# Shaping an antibody against a BrnT family toxin

The target is a BrnT family toxin from an Acidobacteriota bacterium, or possibly one domain of it.

Target sequence: MFRWDESKREKVIAEHGVDFAGIEDVFDDPFGVYYDDFNHSGEEMRYAVIGKTARYGLVILIFSAQGEEIRFITARRAEKWMVKKYERQRKRY

The binder is an antibody Fv with a heavy chain (HC) and a light chain (LC). Numbering is sequential along each chain, with no special antibody scheme.

Starting design: VH: QVQLVQSGAEVKKPGASVKVSCKASGYNNSLYLMHWVRQAPGQGLEWMGWIKMLTKKTNFAQIFQGRVTLTRDTSISTAYMDLNRLKSDDTAVYYCARSDLLNNPEGNYGLDVWGAGTTVTVSS VL: DIQMTQSPSSLSASVGDRVTITCQASQDIGNYVNWYQQQPGKAPKLLIYDNSNLYTGVPSRFSGSGSGTDFTFTISSLQPEDIGTYYCQQSSMYSTFGGGTKLEIK

Here is the predicted structure of the unmutated complex.
Amino acid sequence: MFRWDESKREKVIAEHGVDFAGIEDVFDDPFGVYYDDFNHSGEEMRYAVIGKTARYGLVILIFSAQGEEIRFITARRAEKWMVKKYERQRKRY
Amino acid sequence: QVQLVQSGAEVKKPGASVKVSCKASGYNNSLYLMHWVRQAPGQGLEWMGWIKMLTKKTNFAQIFQGRVTLTRDTSISTAYMDLNRLKSDDTAVYYCARSDLLNNPEGNYGLDVWGAGTTVTVSS
Amino acid sequence: DIQMTQSPSSLSASVGDRVTITCQASQDIGNYVNWYQQQPGKAPKLLIYDNSNLYTGVPSRFSGSGSGTDFTFTISSLQPEDIGTYYCQQSSMYSTFGGGTKLEIK
Repeated sequence: MFRWDESKREKVIAEHGVDFAGIEDVFDDPFGVYYDDFNHSGEEMRYAVIGKTARYGLVILIFSAQGEEIRFITARRAEKWMVKKYERQRKRY
Repeated sequence: QVQLVQSGAEVKKPGASVKVSCKASGYNNSLYLMHWVRQAPGQGLEWMGWIKMLTKKTNFAQIFQGRVTLTRDTSISTAYMDLNRLKSDDTAVYYCARSDLLNNPEGNYGLDVWGAGTTVTVSS
Repeated sequence: DIQMTQSPSSLSASVGDRVTITCQASQDIGNYVNWYQQQPGKAPKLLIYDNSNLYTGVPSRFSGSGSGTDFTFTISSLQPEDIGTYYCQQSSMYSTFGGGTKLEIK
């Protein structure tokens, strides 16, 4: 189950041009690259995924996961260094 | 310390189904694949499939397609393997094993944590 | 499906010997081979991942090499605790194990 704060969704669209509703398929990318989010605060564990989406190409999504719920925190299109990490992962397959 | 704890041994008749559980302890996320691997008596390892714990997406070896179902419950960190239409040659030890999805400084690990196995005996 | 052909199927060696086990993939798999040891009555354990990387806590007498379709696993100086069956594995979206190599000490 994918969830997010609607006010945060609107902010991410305005600032990054990425809609949370348009990137759920990032989790279907078999070449997705996952990290712990080093900027984590509070009691909830945060993670990052760099993966392909149909609508935006390669994105980074910051999310938390608890039980059946995946909560989107922020997202943007991948930067050059993220593309390199993704290409490295893809070469393994 | 990460551990995988499997359900106990099962004895089944041909045509029945079996469900084996695998509980992960010491994990606080769902960023891994849970694999299922079986070993018939005196035989080698046979990969059955995996489930992505984050999304429940699955992949199976072709020979198990249509007979095996992989599920999970992330609230209790448990994966399940259901095998139906059991035959006597399904008698084996069934292992769960994880592969980590998180990219860490040491890189990917293969199947780095294994359960102790669950013996399933199919006899008439 | 990718097949992994492992040889020999069994071998016997003395403590201190150099032991070599090979695995051949039916198609090019790059470096994406892992090696496992299974001692009698136990679950397998990971020794080598991605061809040549030692898993944490694995002794340095174990090594892996090769690429493409031909892979070699080596124990430089056999120890009594190295008894068991060794498996190679290719891993991708699908996985395949080799047939195993039973290693006996003597």

The site centers on strands bearing the target's Y34, Y35, Y47, F63 and I70, with F27 on a nearby helix. Around them lie P30, the acidic D36 and E68, and a C-terminal stretch ending in K91, R92 and Y93.

At the start, HC L31, L54, T55, L101 and L102 cover the aromatic patch, while HC N103 pairs its backbone with the target's Y34. The LC meets P30 and the C-terminal stretch. Each step alters the best design so far and is compared with it. All structures and binding effects here are computed, not measured, and may be mistaken.

## R92 and the Y34 strand

In the LC S91D variant, predicted recognition of the target is about the same. The serine in CDR-L3 has no steady contact, whereas aspartate forms a salt bridge with the target's R92. That arginine already pairs with LC D50, so a second acid may add little. The change is not kept.

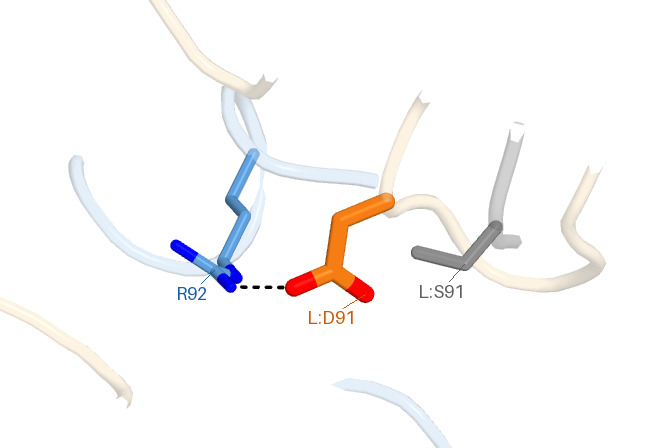
LC S91D beside the target's R92, with the old side chain in gray, the new one in orange and target residues in blue. Each close-up shows one of several predicted models, with close polar atoms joined by dashes; only those that persist from model to model count as bonds in the text.

Under HC L102G, the interface is predicted to weaken. This CDR-H3 leucine rests against the target's Y34 and Y35, but glycine only grazes them and D36. Two hydrogen bonds also go, from HC K52 to the backbone of F27 and between the backbones of HC N103 and Y34. The leucine probably both covers the rings and steadies its loop, and it stays.

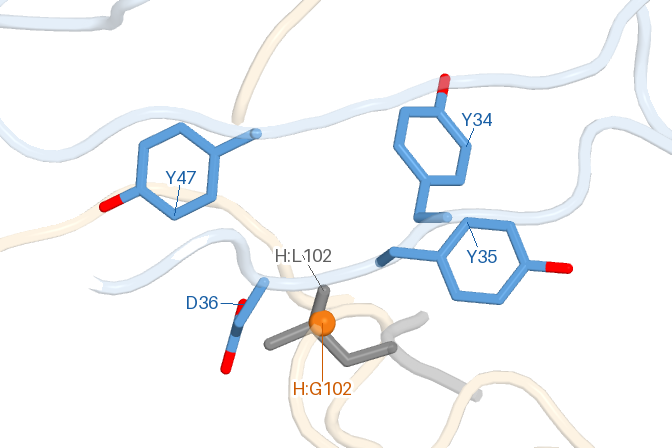
HC L102G with the target's Y34, Y35, D36 and Y47.

Our model estimates that HC L31Y + HC L101F greatly diminishes binding. HC L31, in CDR-H1, sits against the target's Y34, Y47 and F63, and HC L101 also leans on Y34. With both turned aromatic, the antibody can no longer be placed reliably. Larger, stiffer rings may crowd this patch, though either change could be responsible. Both are dropped.

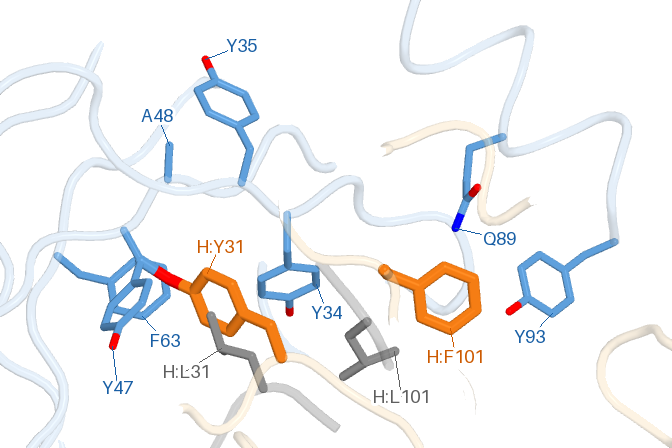
HC L31Y + HC L101F with target residues including Y34, Y35, Y47 and F63.

The next step, HC N29F + HC N108A, leaves predicted engagement far below the best design so far. The asparagines, in CDR-H1 and CDR-H3, only brush the target's Y47 and R92 respectively, yet replacing them leaves no dependable pose. Such faint contacts do not explain the loss, which might involve loop shape. Neither change is kept.

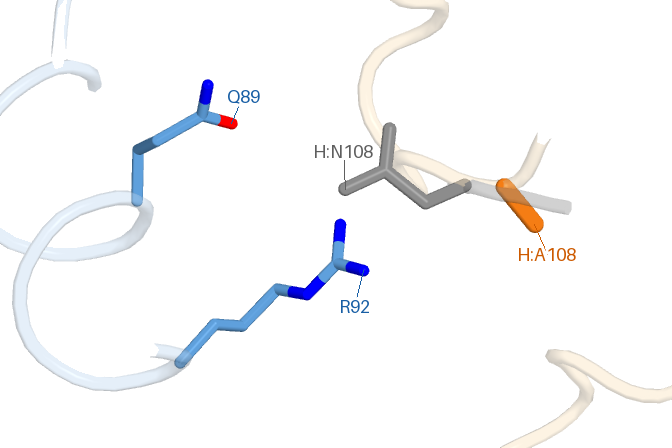
HC N108A near the target's Q89 and R92.

## F27, P30 and the rim of the site

In terms of predicted binding, HC K52I + LC M93L is neither a gain nor a loss. The CDR-H2 lysine hydrogen-bonds to the target's Y34 and the backbone of F27, while isoleucine just skims F27. Meanwhile, leucine in CDR-L3 keeps methionine's contact with P30 and adds F31, and HC K57 settles against D28. The new packing may offset the lost bonds, but the pair is not adopted.

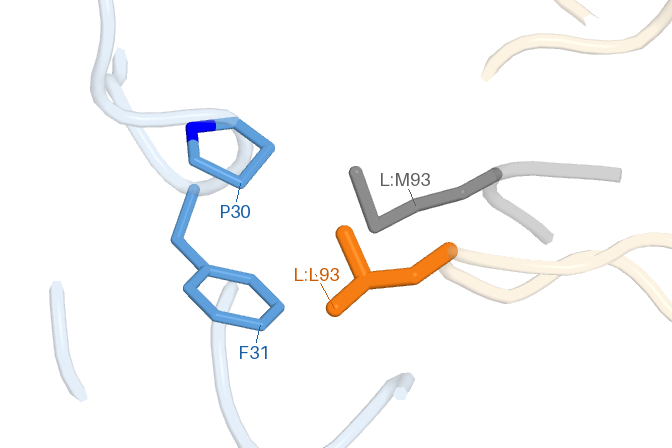
LC M93L with the target's P30 and F31.

With HC N28W + HC N108V, modelled recognition holds about level. Neither asparagine nor tryptophan at HC 28 finds a steady partner, and valine at HC 108 only brushes the target's Q89 and R92. Hydrophobic bulk seems to offer little where it has nothing to rest against, and the design stays as it is.

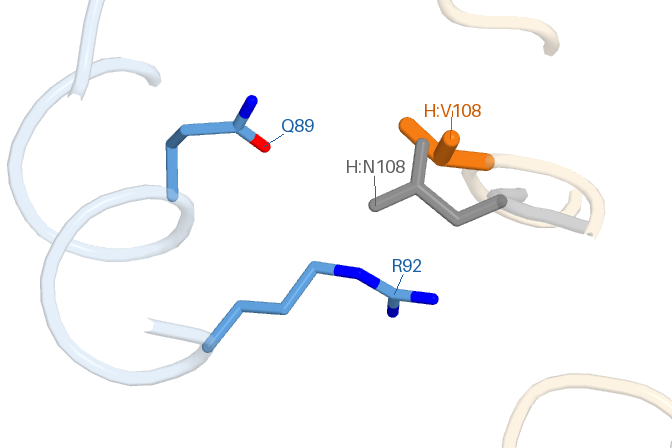
HC N108V near the target's Q89 and R92.

Under HC K52R + HC L101R, a weaker interface is expected. HC R52 still lies against the target's Y34 but lacks the lysine's hydrogen bonds. HC R101 leaves Y34 to form a salt bridge with D36 and touch F38. The pose shifts, and LC D50 loses its salt bridge with R92. The new charge pair apparently cannot repay what is disturbed, so both changes are discarded.

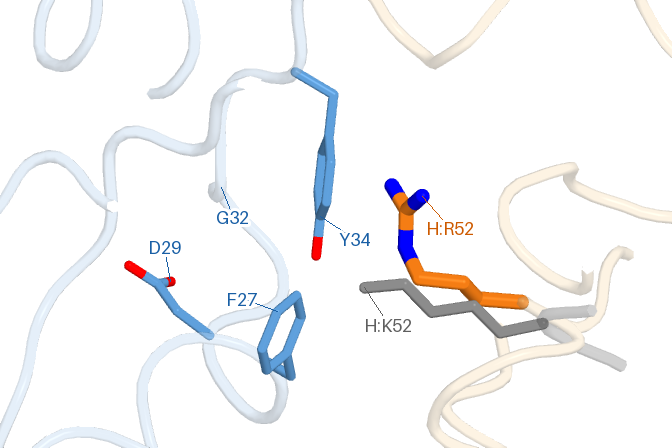
HC K52R with the target's F27, D29, G32 and Y34.

Our model estimates that HC L101V + LC Y32G reduces binding. Valine still reaches the target's Y34, although HC K52 loses its hydrogen bond to that residue. The CDR-L1 tyrosine lies along K91 and R92 and bonds to their backbone, and glycine preserves none of this. Losing the ring is a plausible cause, but the shorter valine may contribute. Neither is retained.

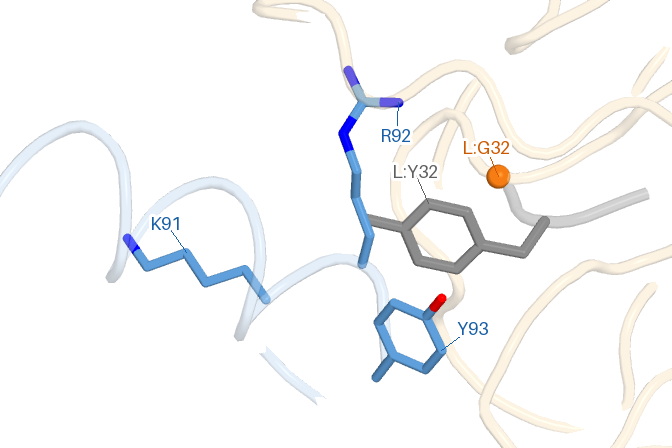
LC Y32G with the target's K91, R92 and Y93.

## The target's C-terminal end

HC Y109H + LC M93L improves predicted engagement relative to the best design so far. The CDR-H3 tyrosine has no steady contact, but the smaller histidine, which can donate or accept hydrogen bonds, bonds to the target's R92 and Y93 and rests against R92. LC L93 now spans P30 and Y93. Both changes plausibly help secure this end of the target, though their shares are unknown, and both carry forward.

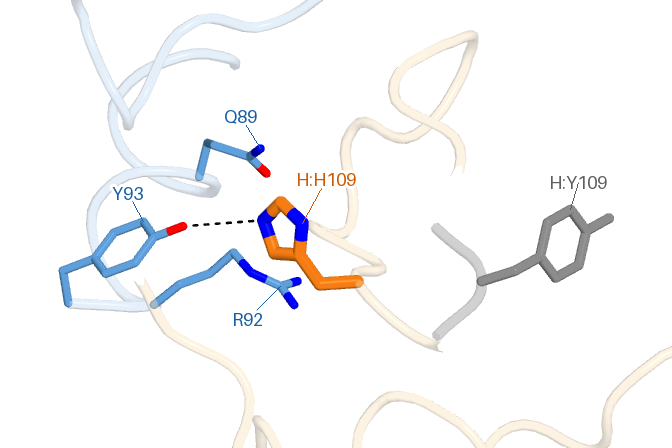
HC Y109H with the target's Q89, R92 and Y93, the old binder overlaid on the new pose.

For predicted binding, LC S91T + LC S92G is roughly a draw. In the updated design, LC S91 hydrogen-bonds to the target's R92 and LC S92 lies against Y93. Threonine and glycine reduce both to glancing contacts, which suggests that these serines bear little of the load. The pair is set aside.

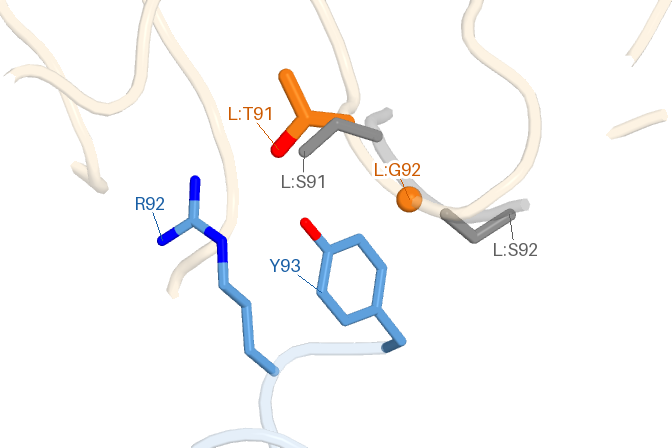
LC S91T + LC S92G with the target's R92 and Y93.

In the LC Y32E variant, predicted recognition is poorer. An acid might seem a natural partner for the target's K91 and R92, but glutamate forms no salt bridge and touches Y93 instead. It gives up the tyrosine's packing on both residues and its bond to the R92 backbone. Together with the glycine variant, this suggests the position benefits from a broad ring to support those long side chains. Tyrosine stays.

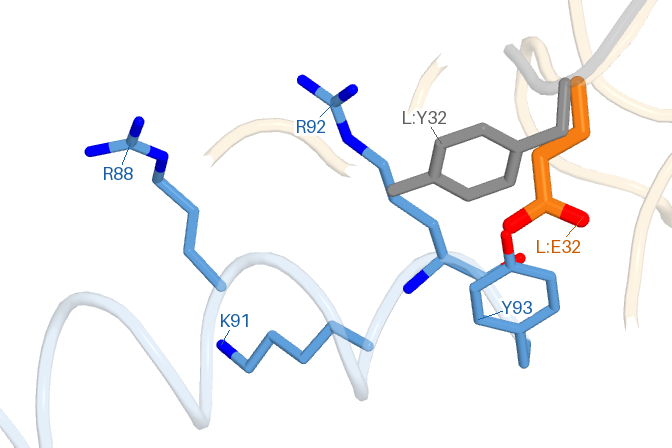
LC Y32E with the target's R88, K91, R92 and Y93.

## The aromatic patch and the loops around it

Under HC L31M, the modelled interface becomes stronger. Methionine meets the same target residues as leucine, namely Y34, Y47 and F63, so no new partner explains the gain. Its unbranched, flexible chain and polarizable sulfur may fit among the rings more comfortably, which would also be consistent with the poor showing of the variant carrying a rigid tyrosine here. The change is kept.

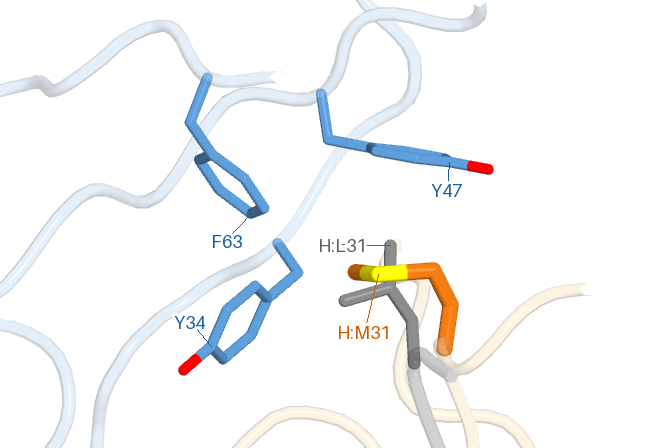
HC L31M with the target's Y34, Y47 and F63.

Our model estimates that HC L102H + LC D50K sharply diminishes binding. By now the leucine touches the target's Y34, Y35, D36 and Y47, while the more polar histidine holds none of them. In CDR-L2, lysine removes the salt bridge with R92 and puts a positive charge in place of the arginine's partner. A new bond from the LC S91 backbone to R92 appears to be scant compensation. With two anchors lost together, neither alone can be blamed, and both changes are dropped.

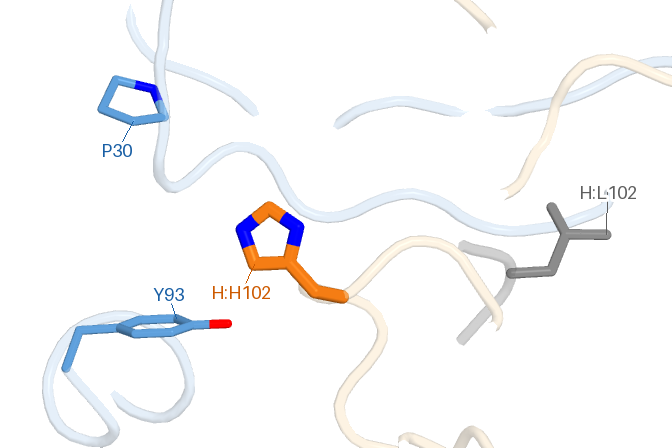
HC L102H with the target's P30 and Y93, the old binder overlaid on the new pose.

With HC L101I + LC S92G, computed engagement rises above the best design so far. Isoleucine rests on the target's Y34 as leucine does, and LC 92 only grazes Y93 before and after. Nearby, HC N103 gains a hydrogen bond to the Y34 backbone and contact with Y35. Isoleucine branches closer to the backbone and may set CDR-H3 more snugly against the strand, although the glycine could also contribute. Both carry forward.

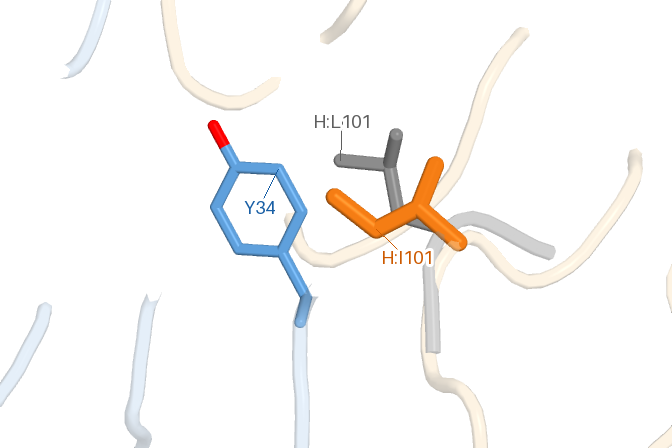
HC L101I against the target's Y34.

In terms of predicted binding, HC T55S is a step backward. Both residues at this CDR-H2 position touch the target's F27, but serine lacks threonine's methyl group. That small piece of nonpolar surface probably helps cover the ring or hold the loop in shape. Threonine remains.

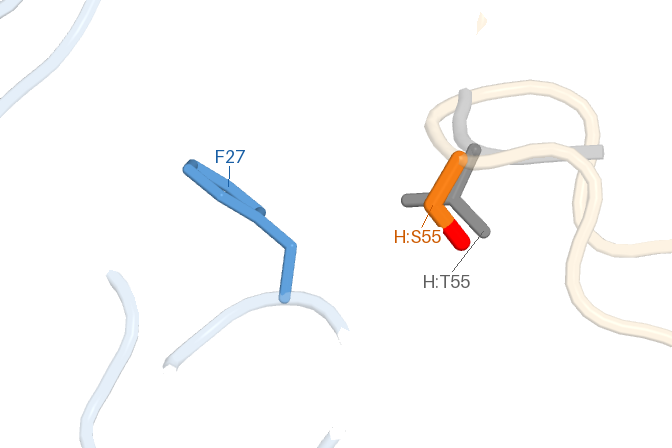
HC T55S against the target's F27.

In the HC H109G variant, recognition is expected to be poorer. The histidine now only brushes the target's R92, as does glycine, so the clearer differences lie elsewhere. HC N103 loses its contacts with V33 and Y35 and a bond to the Y34 backbone. It bonds to D36 instead, while HC E106 pairs with R88 and HC K52 touches Y34. Glycine may loosen CDR-H3 into a less favorable arrangement despite these additions. Histidine stays.

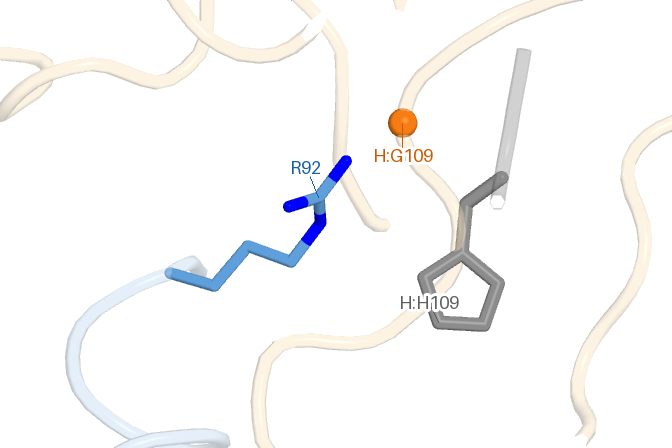
HC H109G near the target's R92.

Under HC I101V, the predicted interface weakens. Valine keeps the contact with the target's Y34 and branches at the same place as isoleucine, but is one carbon smaller. Branching alone therefore seems insufficient, and the extra reach probably matters too. The change is not kept.

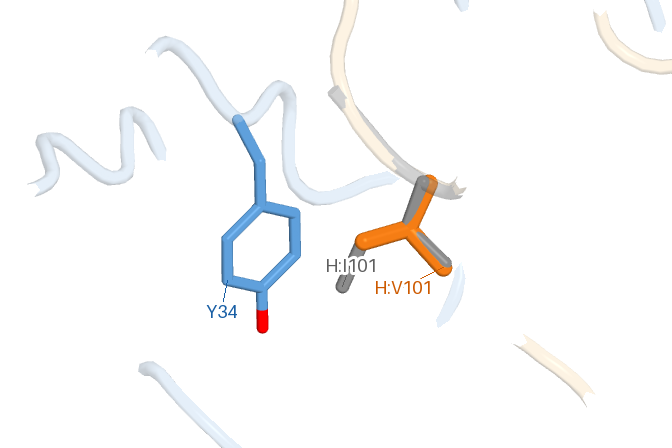
HC I101V against the target's Y34.

Our model estimates that HC I101L + LC N31I lowers binding. The restored leucine still touches the target's Y34, and LC 31, in CDR-L1, has no steady contact as either residue. The result fits a preference for isoleucine's shape at HC 101, though an indirect effect from the LC change cannot be excluded. Both are discarded.

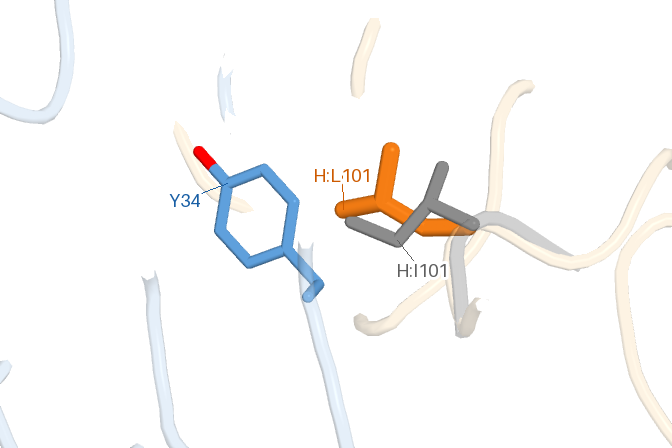
HC I101L against the target's Y34.

## What this target wants from a binder

The best design overall carries HC L31M + HC L101I + HC Y109H + LC S92G + LC M93L. It is predicted to bind far better than the starting antibody, with a confidently modelled interface.

Final design: VH: QVQLVQSGAEVKKPGASVKVSCKASGYNNSMYLMHWVRQAPGQGLEWMGWIKMLTKKTNFAQIFQGRVTLTRDTSISTAYMDLNRLKSDDTAVYYCARSDILNNPEGNHGLDVWGAGTTVTVSS VL: DIQMTQSPSSLSASVGDRVTITCQASQDIGNYVNWYQQQPGKAPKLLIYDNSNLYTGVPSRFSGSGSGTDFTFTISSLQPEDIGTYYCQQSGLYSTFGGGTKLEIK

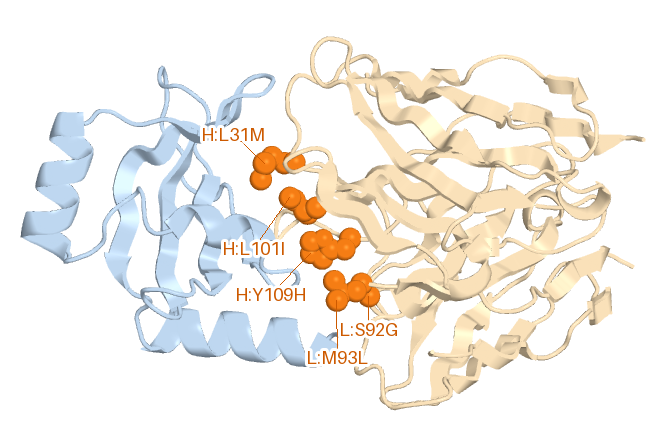
The whole final complex, with the target in pale blue, the binder in pale orange and side chains that differ from the start as orange spheres.

Above all, the predictions favor closely fitted, nonaromatic hydrophobic side chains around the target's Y34. That means methionine at HC 31, isoleucine at HC 101 and leucine at HC 102, with HC L54 reaching across to F27, F63 and I70. Threonine at HC 55 helps cover F27. Along the strand, HC N103 pairs with the Y34 backbone and HC N104 bonds to D36, while histidine at HC 109 may support the loop indirectly.

At the C-terminal end, the favored design has a tyrosine at LC 32 lying along the target's R92, an acid at LC 50 pairing with it, and a hydrophobic residue at LC 93 between P30 and Y93. On the other flank, framework residues HC R72 and T74 engage E68. The like-charged HC D73 sits close by, but none of these three is varied here.

The predictions argue against trimming the side chains that cover the aromatic patch, placing glycine at HC 102 or 109, and enlarging HC 31 and 101 to rings together. They also disfavor trading established packing for charge. New salt bridges appear in variants that fare no better or worse, while subtle differences in side-chain shape can improve the modelled fit.